Mutations in a minibinder against a bacterial cupin

The target was a Cupin type-1 domain-containing protein from Bacteria, with the sequence: MLVRRLSETPVEEWHRLRTHVLMDAGELGARHLSVTWIVLPGGAEQQLRSHEEAEQAYVVVRGSGTMSVAGDTQSVAEGDLILVPPATEHSMRNDGSEDFACLSIQSPPVAAEELYSDQLAEVAGYDDEDEY

The starting design was a 66-residue minibinder: SKKEEIAQEAFKLALKFSKITDKIDDEQEAAGASGAEELGRFRMKKQRALMRFLMELLAAIIKIDQ

Computed backbone of the complex, before any changes:
């Protein structure tokens, strides 16, 4: 039986975006979805992005925030489901002071590093080399 | 905690979705499906499974939050 516990998943912090990877691309059982629990503390944002092939859903599990999808901006709150079609620009931010948390789901799966690489602190001296 | 229950439900439902989708892929392979129309039917089956997963997940979150 496969079990994943939030309290036992590694926490990654990317420009104040905290993530728990619940089902990563390439894991057993992740051939069809990737699932991440993400937390934006007050003032944090997920930068504008798009994913060419993945359909995404965000499910708000705590708090409220602001989502932008294809230039349409709306407040979202606990219990909301936001669909993001493939190749669609989207972002979100937490203008409040309380944590804003959601589940982030992709189909087909997208590796967590790929999803959040533009949030990473720059890896000094270890850039993508042109050679192999 | 409610966070832990939600995360476990999400993981459990994602595994259930994966098994359903594996079965659909097996059916597609066994049928020797080819051409846009046949492949489209199996893609539709997988899309319906994804929508069911999302709806079940949302329902679970709402129930746990009560």
């Amino acid at each position: 039986m496969l079990v994943r516990r939030l309290s036992e998943t590694p926490v990654e912090e990317w420009h104040r975006l905290r993530t728990h990877v619940l089902m990563d691309a390439g894991e057993l059982g992740a051939r069809h979805l990737s699932v991440t629990w993400i937390v934006l503390p007050g003032g944090a944002e997920q930068q504008l992005r798009s994913h060419e092939e993945a359909e995404q859903a965000y499910v708000v599990v705590r708090g409220s925030g602001t989502m932008s999808v294809a230039g349409d901006t709306q407040s979202v709150a606990e219990g909301d489901l936001i669909l993001v079609p493939p190749a669609t620009e989207h972002s979100m931010r937490n203008d409040g002071s309380e944590d804003f948390a959601c589940l982030s789901i992709q189909s087909p799966p997208v590796a967590a590093e790929e999803l959040y690489s533009d949030q990473l602190a720059e890896v000094a001296g270890y850039d993508d080399e042109d050679e192999y | 905690s409610k966070k832990e229950e939600i995360a476990q439900e999400a993981f459990k439902l994602a595994l259930k979705f994966s098994k359903i989708t594996d079965k659909i892929d097996d059916e597609q392979e066994a049928a020797g499906a080819s051409g846009a129309e046949e492949l489209g039917r199996f893609r539709m089956k997988k899309q319906r499974a994804l929508m069911r997963f999302l709806m079940e997940l949302l329902a679970a979150i709402i129930k746990i939050d009560q």

All structures and binding effects described here were computed rather than measured.

The first mutant carried Q47N in the binder's second helix, where Gln47 hydrogen-bonded to target Glu55. Following this mutation, the binder was predicted to bind less tightly, and the starting design remained the parent sequence. Asn47 only grazed Glu55, probably because the shorter amide could not reach as far, and a new contact between binder Leu54 and target Leu81 did not compensate.

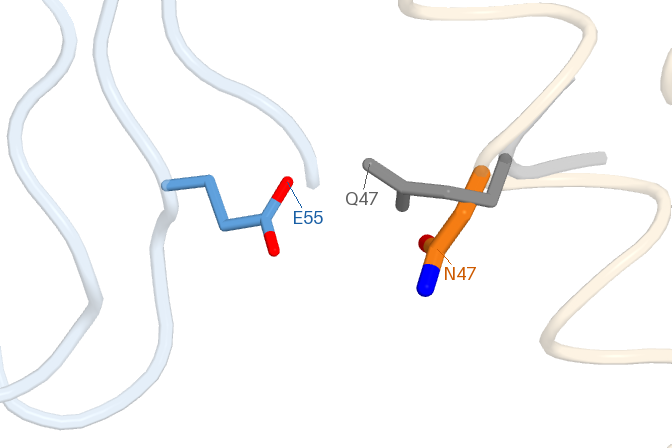
Q47N beside target Glu55, with the old side chain in gray, the new one in orange and the target in blue. Throughout, dashed lines are the polar contacts of just the one model drawn; a bond that most other predictions lack is treated as absent in the text.

The next mutant combined Q8W and D65H. Binder Gln8 had brushed target Arg4 and Arg5, while Asp65 lay near the like charge of target Glu78. The pair pushed predicted binding sharply downward and was dropped. The mutant could not be placed reliably on the target, so no contacts explained the loss, and neither mutation could be singled out.

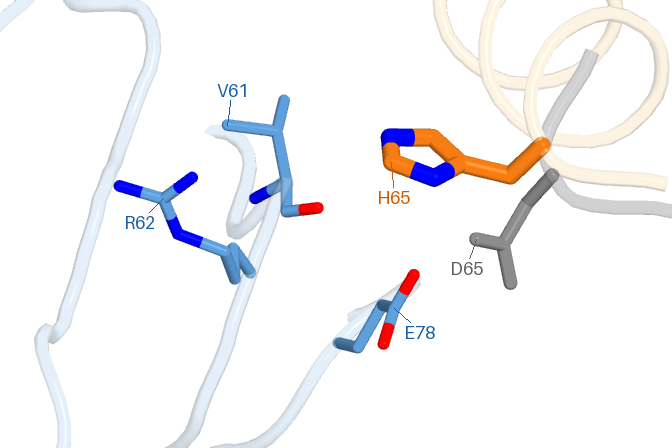
D65H near target Val61, Arg62 and Glu78.

E4W was then paired with D65N, again replacing the acid near target Glu78. Binder Glu4 had rested against target Arg5 and Leu6 and hydrogen-bonded to the backbone of Leu6 and Ser7. Under these mutations, modelled affinity moved downward, and neither was kept. No dependable bound structure emerged, which left each mutation's share unknown.

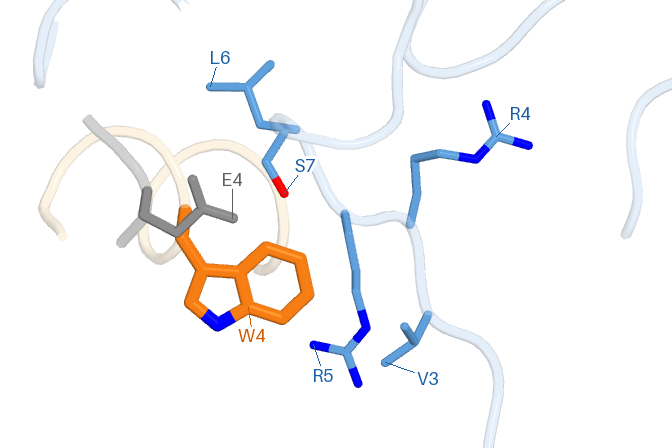
E4W beside the target stretch from Val3 to Ser7.

E4V changed that same backbone-bonding glutamate on its own. Following it, the binder was expected to bind far less tightly, and the parent sequence stood. The bound position was again uncertain. This parent may have relied on Glu4 to hold the start of its first helix, or the branched valine may have suited the helix poorly.

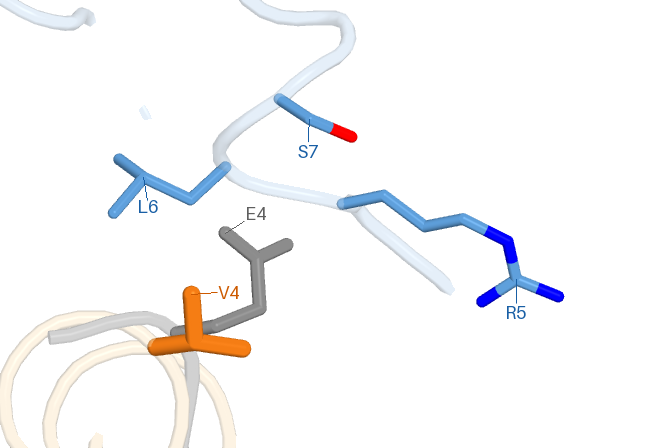
E4V with target Arg5, Leu6 and Ser7.

L57Y replaced a leucine in the binder's second helix that lay against target Leu103. It drove computed binding steeply downward and was discarded. No trustworthy complex was obtained, but a larger ring with a polar tip plausibly did not fit this hydrophobic patch of the target's strands.

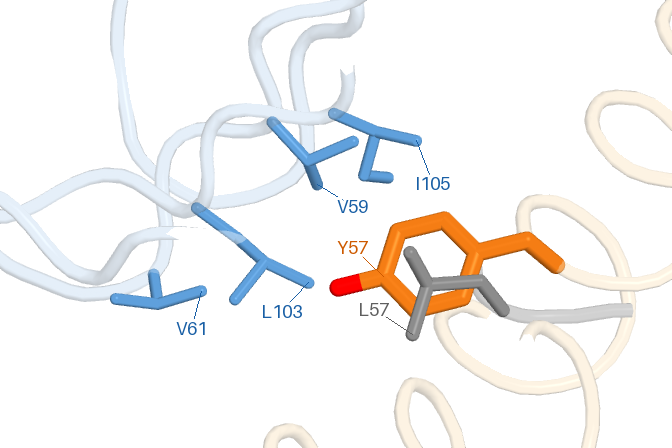
L57Y among target Val59, Val61, Leu103 and Ile105.

E4D and Q8W together shortened the binder's acid at the backbone of target Leu6 and Ser7 and enlarged the residue that skimmed target Arg4 and Arg5. Under the pair, predicted affinity moved far downward, so neither was retained. There was no reliable structure to inspect. Both mutants containing Trp8 fared badly, which cast suspicion on it, although it was never tested alone.

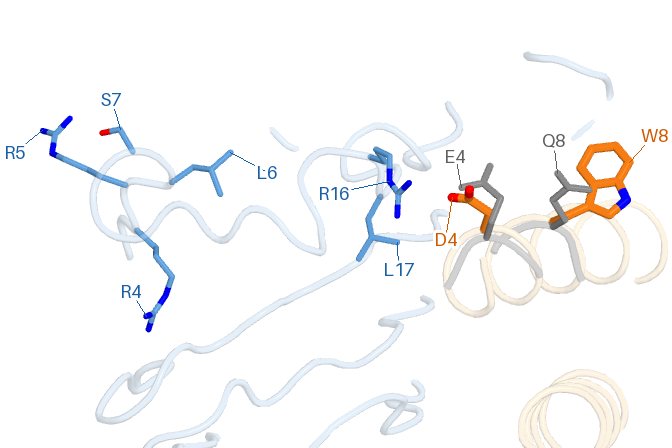
E4D and Q8W near target Arg4, Arg5, Leu6 and Ser7.

L15V trimmed a first-helix leucine that touched target Leu2 and Met23. Following this change, the binder was predicted to bind about as tightly as the parent sequence, which stayed in place. Val15 reached Leu2 but not Met23, and binder Leu54 picked up target Leu81. The full length of leucine seemed dispensable here.

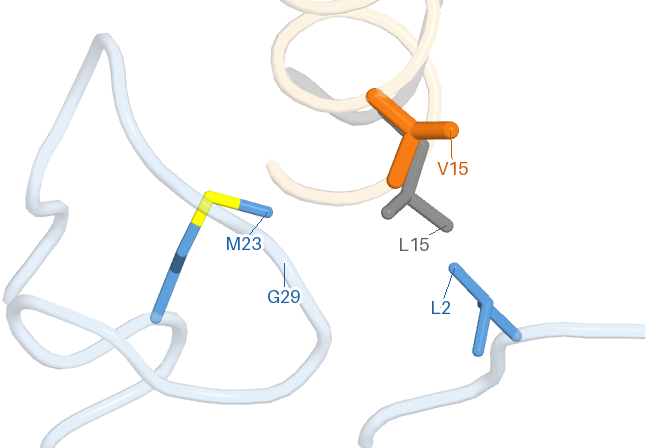
L15V with target Leu2, Met23 and Gly29.

F11E and S18Y came next. Binder Phe11 had nestled among target Leu2, Val3, Arg4, Leu22 and Met23, and Ser18 had hydrogen-bonded to the backbone of target Gly29. Together they pushed modelled binding far downward and were rejected. The mutant had no well-defined placement. Putting a charge into a largely hydrophobic site was a likely cost, though the bulky tyrosine could also have contributed.

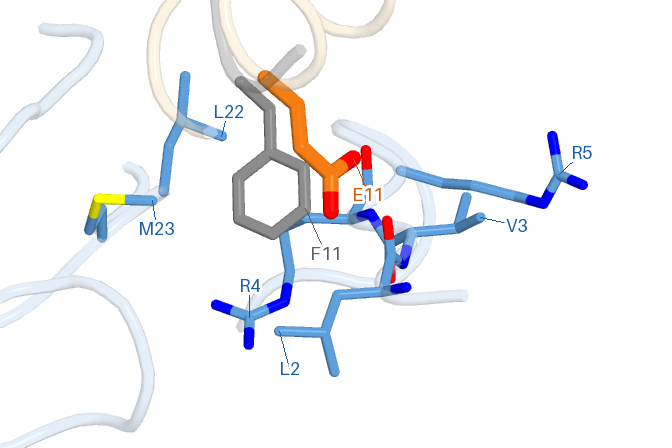
F11E, overlaid on the parent's bound position, among target Leu2, Val3, Arg4, Leu22 and Met23.

K3D reversed a charge at the start of the first helix, where Lys3 leaned on target Trp37. Under K3D, predicted affinity moved strongly upward, and this mutant became the parent sequence. Asp3 still touched Trp37 and now formed a salt bridge with target Arg62, as did binder Asp65. Binder Leu54 gained target Leu81, while binder Ala7 lost target Leu22 and Ser18 lost its bond to target Gly29. The gain probably came from offering the arginine an opposite charge in place of a like one.

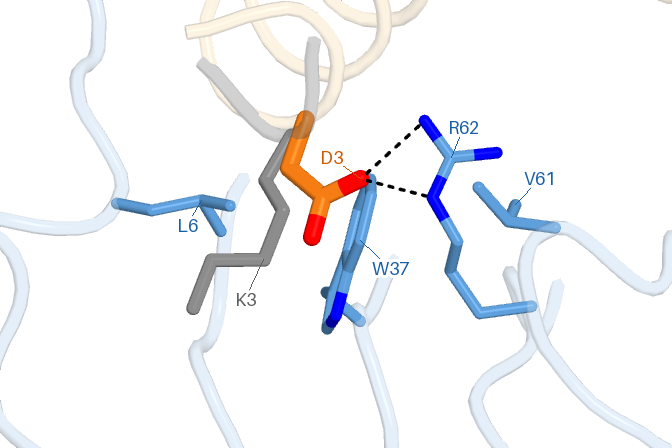
K3D with target Leu6, Trp37, Val61 and Arg62.

S18N and T21M were made farther along that helix. Ser18 by then had only slight contact with target Met23 and His32, and Thr21 sat against His32. Following both mutations, the binder was expected to bind more tightly, and both were carried forward. Asn18 lay against target Gly29, Ala30 and His32 and hydrogen-bonded to the backbone of Arg31 and His32, while Met21 kept the His32 contact. An amide pairing with the loop's backbone was the likelier explanation, but the two changes were not separated.

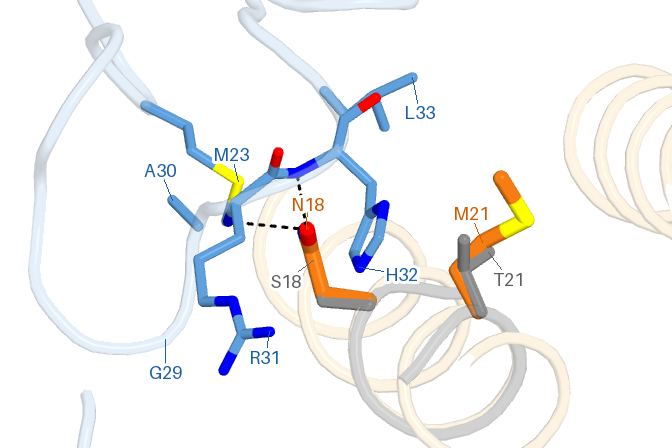
S18N and T21M beside target Met23 and the stretch from Gly29 to Leu33.

I20T altered a first-helix residue with no lasting contact with the target. Basically, it pushed computed binding nowhere, and it was not adopted. Thr20 also stayed clear of the target, which presumably explained why the added polarity mattered so little.

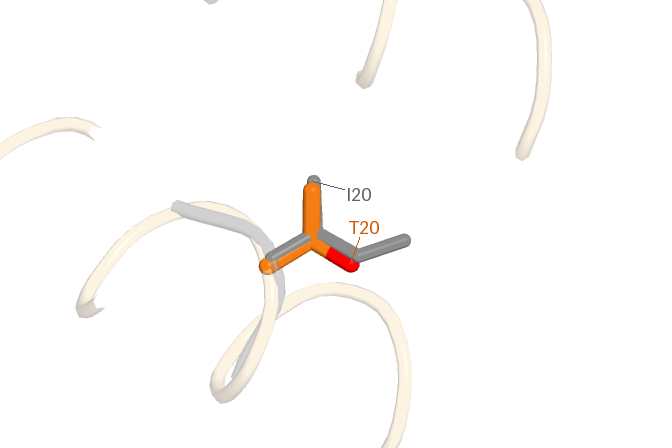
I20T, with no target residue near enough to be shown.

K2D and D65N changed opposite ends of the binder chain. Lys2 had grazed target Arg62, and Asp65 had formed a salt bridge with that arginine while lying close to target Glu78. Under these mutations, modelled affinity moved upward, and both entered the parent sequence. Asp2 still only grazed Arg62. Asn65 hydrogen-bonded to target Arg62, Glu78 and the backbone of Val61, and binder Ile61 gained contact with target Val61. The neutral amide probably relieved repulsion from Glu78, while Asp2 may have improved the charge around Arg62. D65N had earlier lost ground alongside E4W, so its value could not be separated from its partners and background.

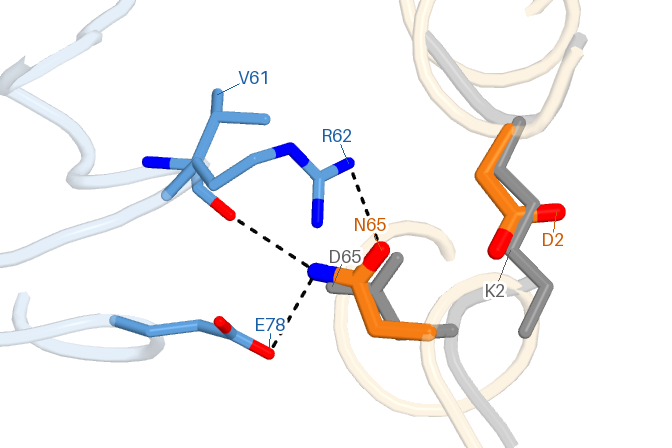
D65N and K2D around target Val61, Arg62 and Glu78.

M21H and L57Y replaced binder residues that rested on target His32 and Leu103, respectively. Following them, the binder was predicted to bind much less tightly, and they were set aside. His21 still touched His32, but Tyr57 made no consistent target contact. Nearby, binder Ile61 lost target Val59 and Val61, and Asn65 lost its backbone bond to Val61. Together with the result for L57Y alone, this suggested that tyrosine pried the end of the second helix off the target.

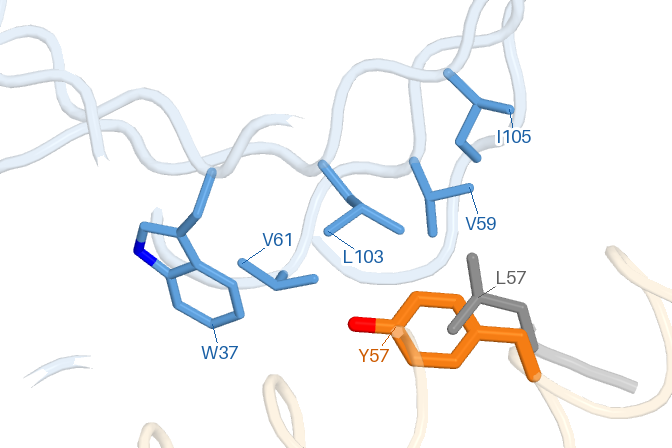
L57Y near target Trp37, Val59, Val61, Leu103 and Ile105.

F11W enlarged the binder's ring among target Leu2, Val3, Arg4, Leu22 and Met23. It pushed predicted binding neither up nor down, and Phe11 stayed. Trp11 hydrogen-bonded to the backbone of Leu2 and kept Val3, Leu22 and Met23, but it gave up close packing with Leu2 and Arg4, and binder Ala10 lost target Leu103. The site apparently accepted either aromatic, with gains and losses cancelling.

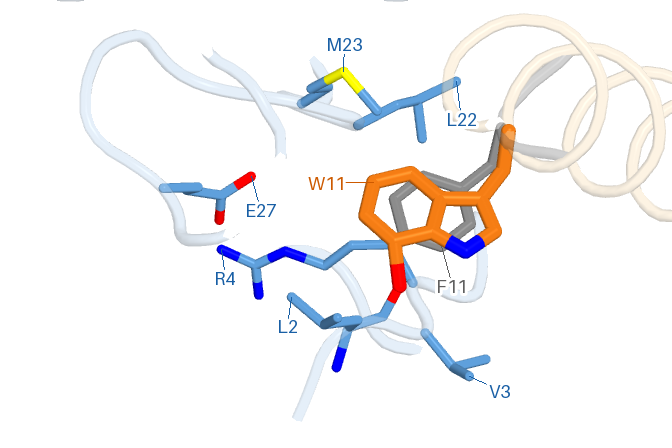
F11W among target Leu2, Val3, Arg4, Leu22, Met23 and Glu27.

N18E was combined with A36P. Binder Asn18 had bonded to the backbone of target Arg31 and His32, whereas Ala36, in the binder's second helix, lay away from the interface. Under this pair, computed affinity hardly moved, and the parent sequence was retained. Glu18 kept those bonds and added one to the backbone of target Leu33, though it left Gly29. Pro36 stayed off the target, and binder Phe11 gained target Leu28. The loop seemed able to pair with an acid as well as an amide.

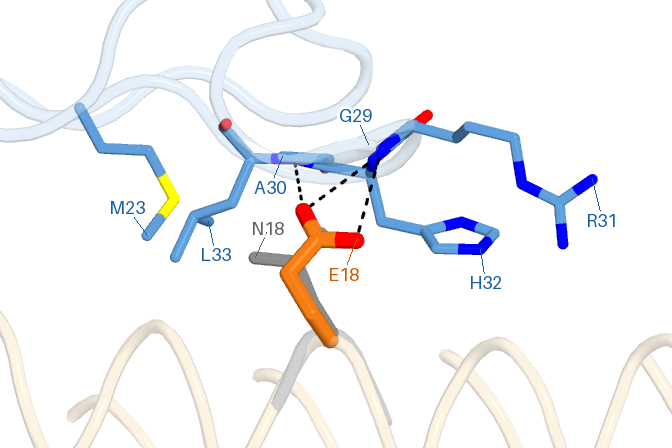
N18E beside target Gly29, Ala30, Arg31, His32 and Leu33.

E4R reversed the charge of the binder glutamate that touched target Arg5 and Leu6 and bonded to the backbone of Leu6 and Ser7. Following it, the binder was expected to bind about as tightly as the parent sequence, and Glu4 was kept. The new arginine held no stable target contact, so the glutamate's bonds were not essential here. The contrast with E4V might reflect support from the mutations adopted since, or arginine's better fit to a helix.

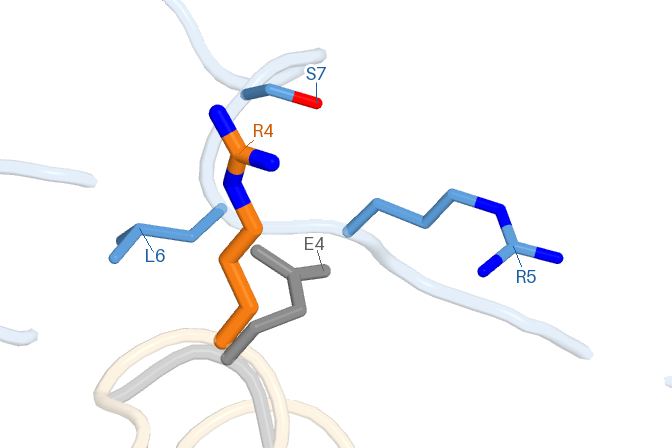
E4R with target Arg5, Leu6 and Ser7.

A14G and L50M changed one residue in each binder helix, Ala14 against target Met23 and Leu50 against target Ser107. Basically, they left modelled binding where it was, and neither was taken up. Gly14 only brushed target Met23 and Leu33, as Met50 did Leu33 and Ser107. Binder Asn18 traded its packing against target His32 for a bond to the backbone of Gly29. The weakened contacts were perhaps minor, or were offset by that bond.

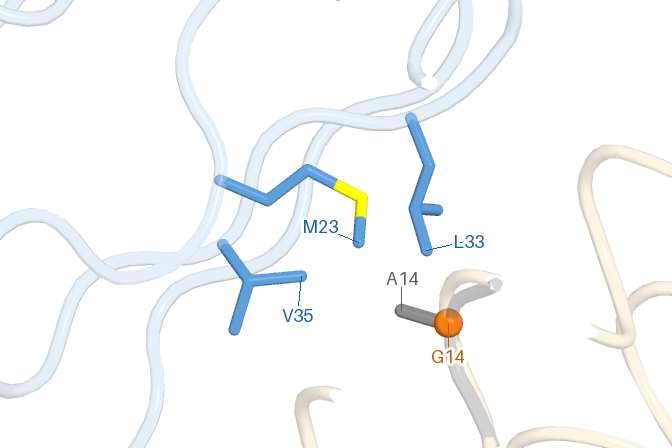
A14G near target Met23, Leu33 and Val35.

L15M placed a flexible side chain where the binder's leucine met target Leu2 and Met23. Under L15M, predicted affinity stayed about level, and Leu15 remained. Met15 kept Met23 but not Leu2, the reverse of valine, and binder Asn18 eased off target His32. Neither of the leucine's contacts appeared decisive alone.

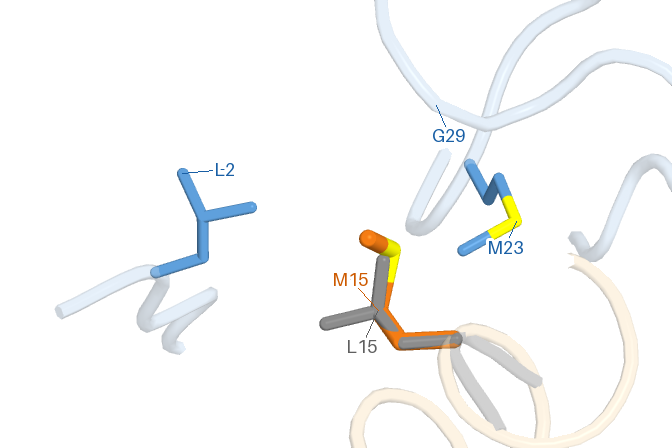
L15M with target Leu2, Met23 and Gly29.

D25L and Q47R altered binder residues at the rim of the interface. Asp25 skimmed target Arg31 and His32, and Gln47 by now scarcely reached target Glu55. Following these mutations, the binder was predicted to bind about as tightly as before, and they were not carried forward. Leu25 settled against His32 and Arg47 formed a salt bridge with Glu55. The added contacts brought no evident benefit, possibly because they were exposed to water.

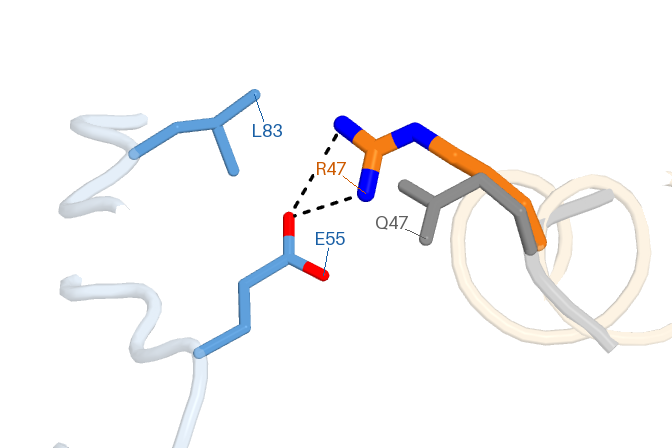
Q47R with target Glu55 and Leu83.

The best design overall carried K2D, K3D, S18N, T21M and D65N. It had a confidently modelled interface and was predicted to bind far better than the start: SDDEEIAQEAFKLALKFNKIMDKIDDEQEAAGASGAEELGRFRMKKQRALMRFLMELLAAIIKINQ

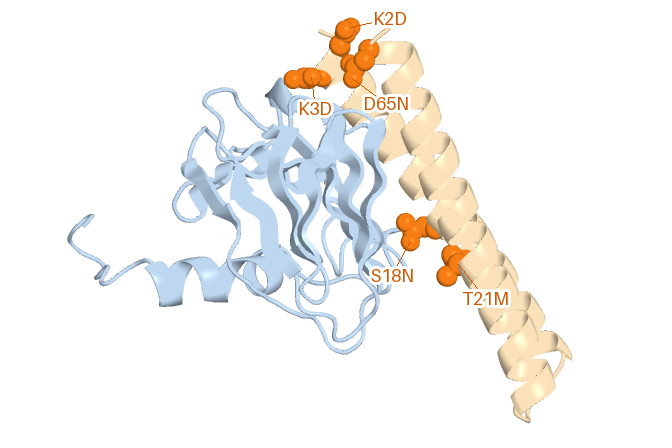
The whole final complex, with the target in pale blue, the binder in pale orange and the side chains that differ from the start as orange spheres.

Overall, the predictions favored a hydrophobic face on two helices, bordered by polar residues matched to the target's loops. On the binder's first helix, an aromatic at position 11 filled the site around target Val3, Leu22 and Met23, with Ile6 on target Trp37 and Phe17 on target His32 and Leu33. On the second, binder Phe53, Leu54, Leu57 and Ile61 covered target Ile105, Leu81, Leu103 and Val59, respectively, although only Leu57 among these was varied. The clearest polar preference was an acid at binder position 3 facing target Arg62. Also favored, each as a pair, were Asn65 by target Arg62 and Glu78 together with Asp2, and Asn18 bonding to the backbone of target Arg31 and His32 together with Met21.

The predictions argued against tyrosine at binder position 57 and, in the starting background, against valine at 4 and asparagine at 47. Tryptophan at 8 and a charge at 11 looked risky, but appeared only in double mutants. Binder position 15 accepted other medium-sized hydrophobic side chains, position 20 tolerated threonine, and extra rim contacts from positions 25 and 47 added no predicted affinity.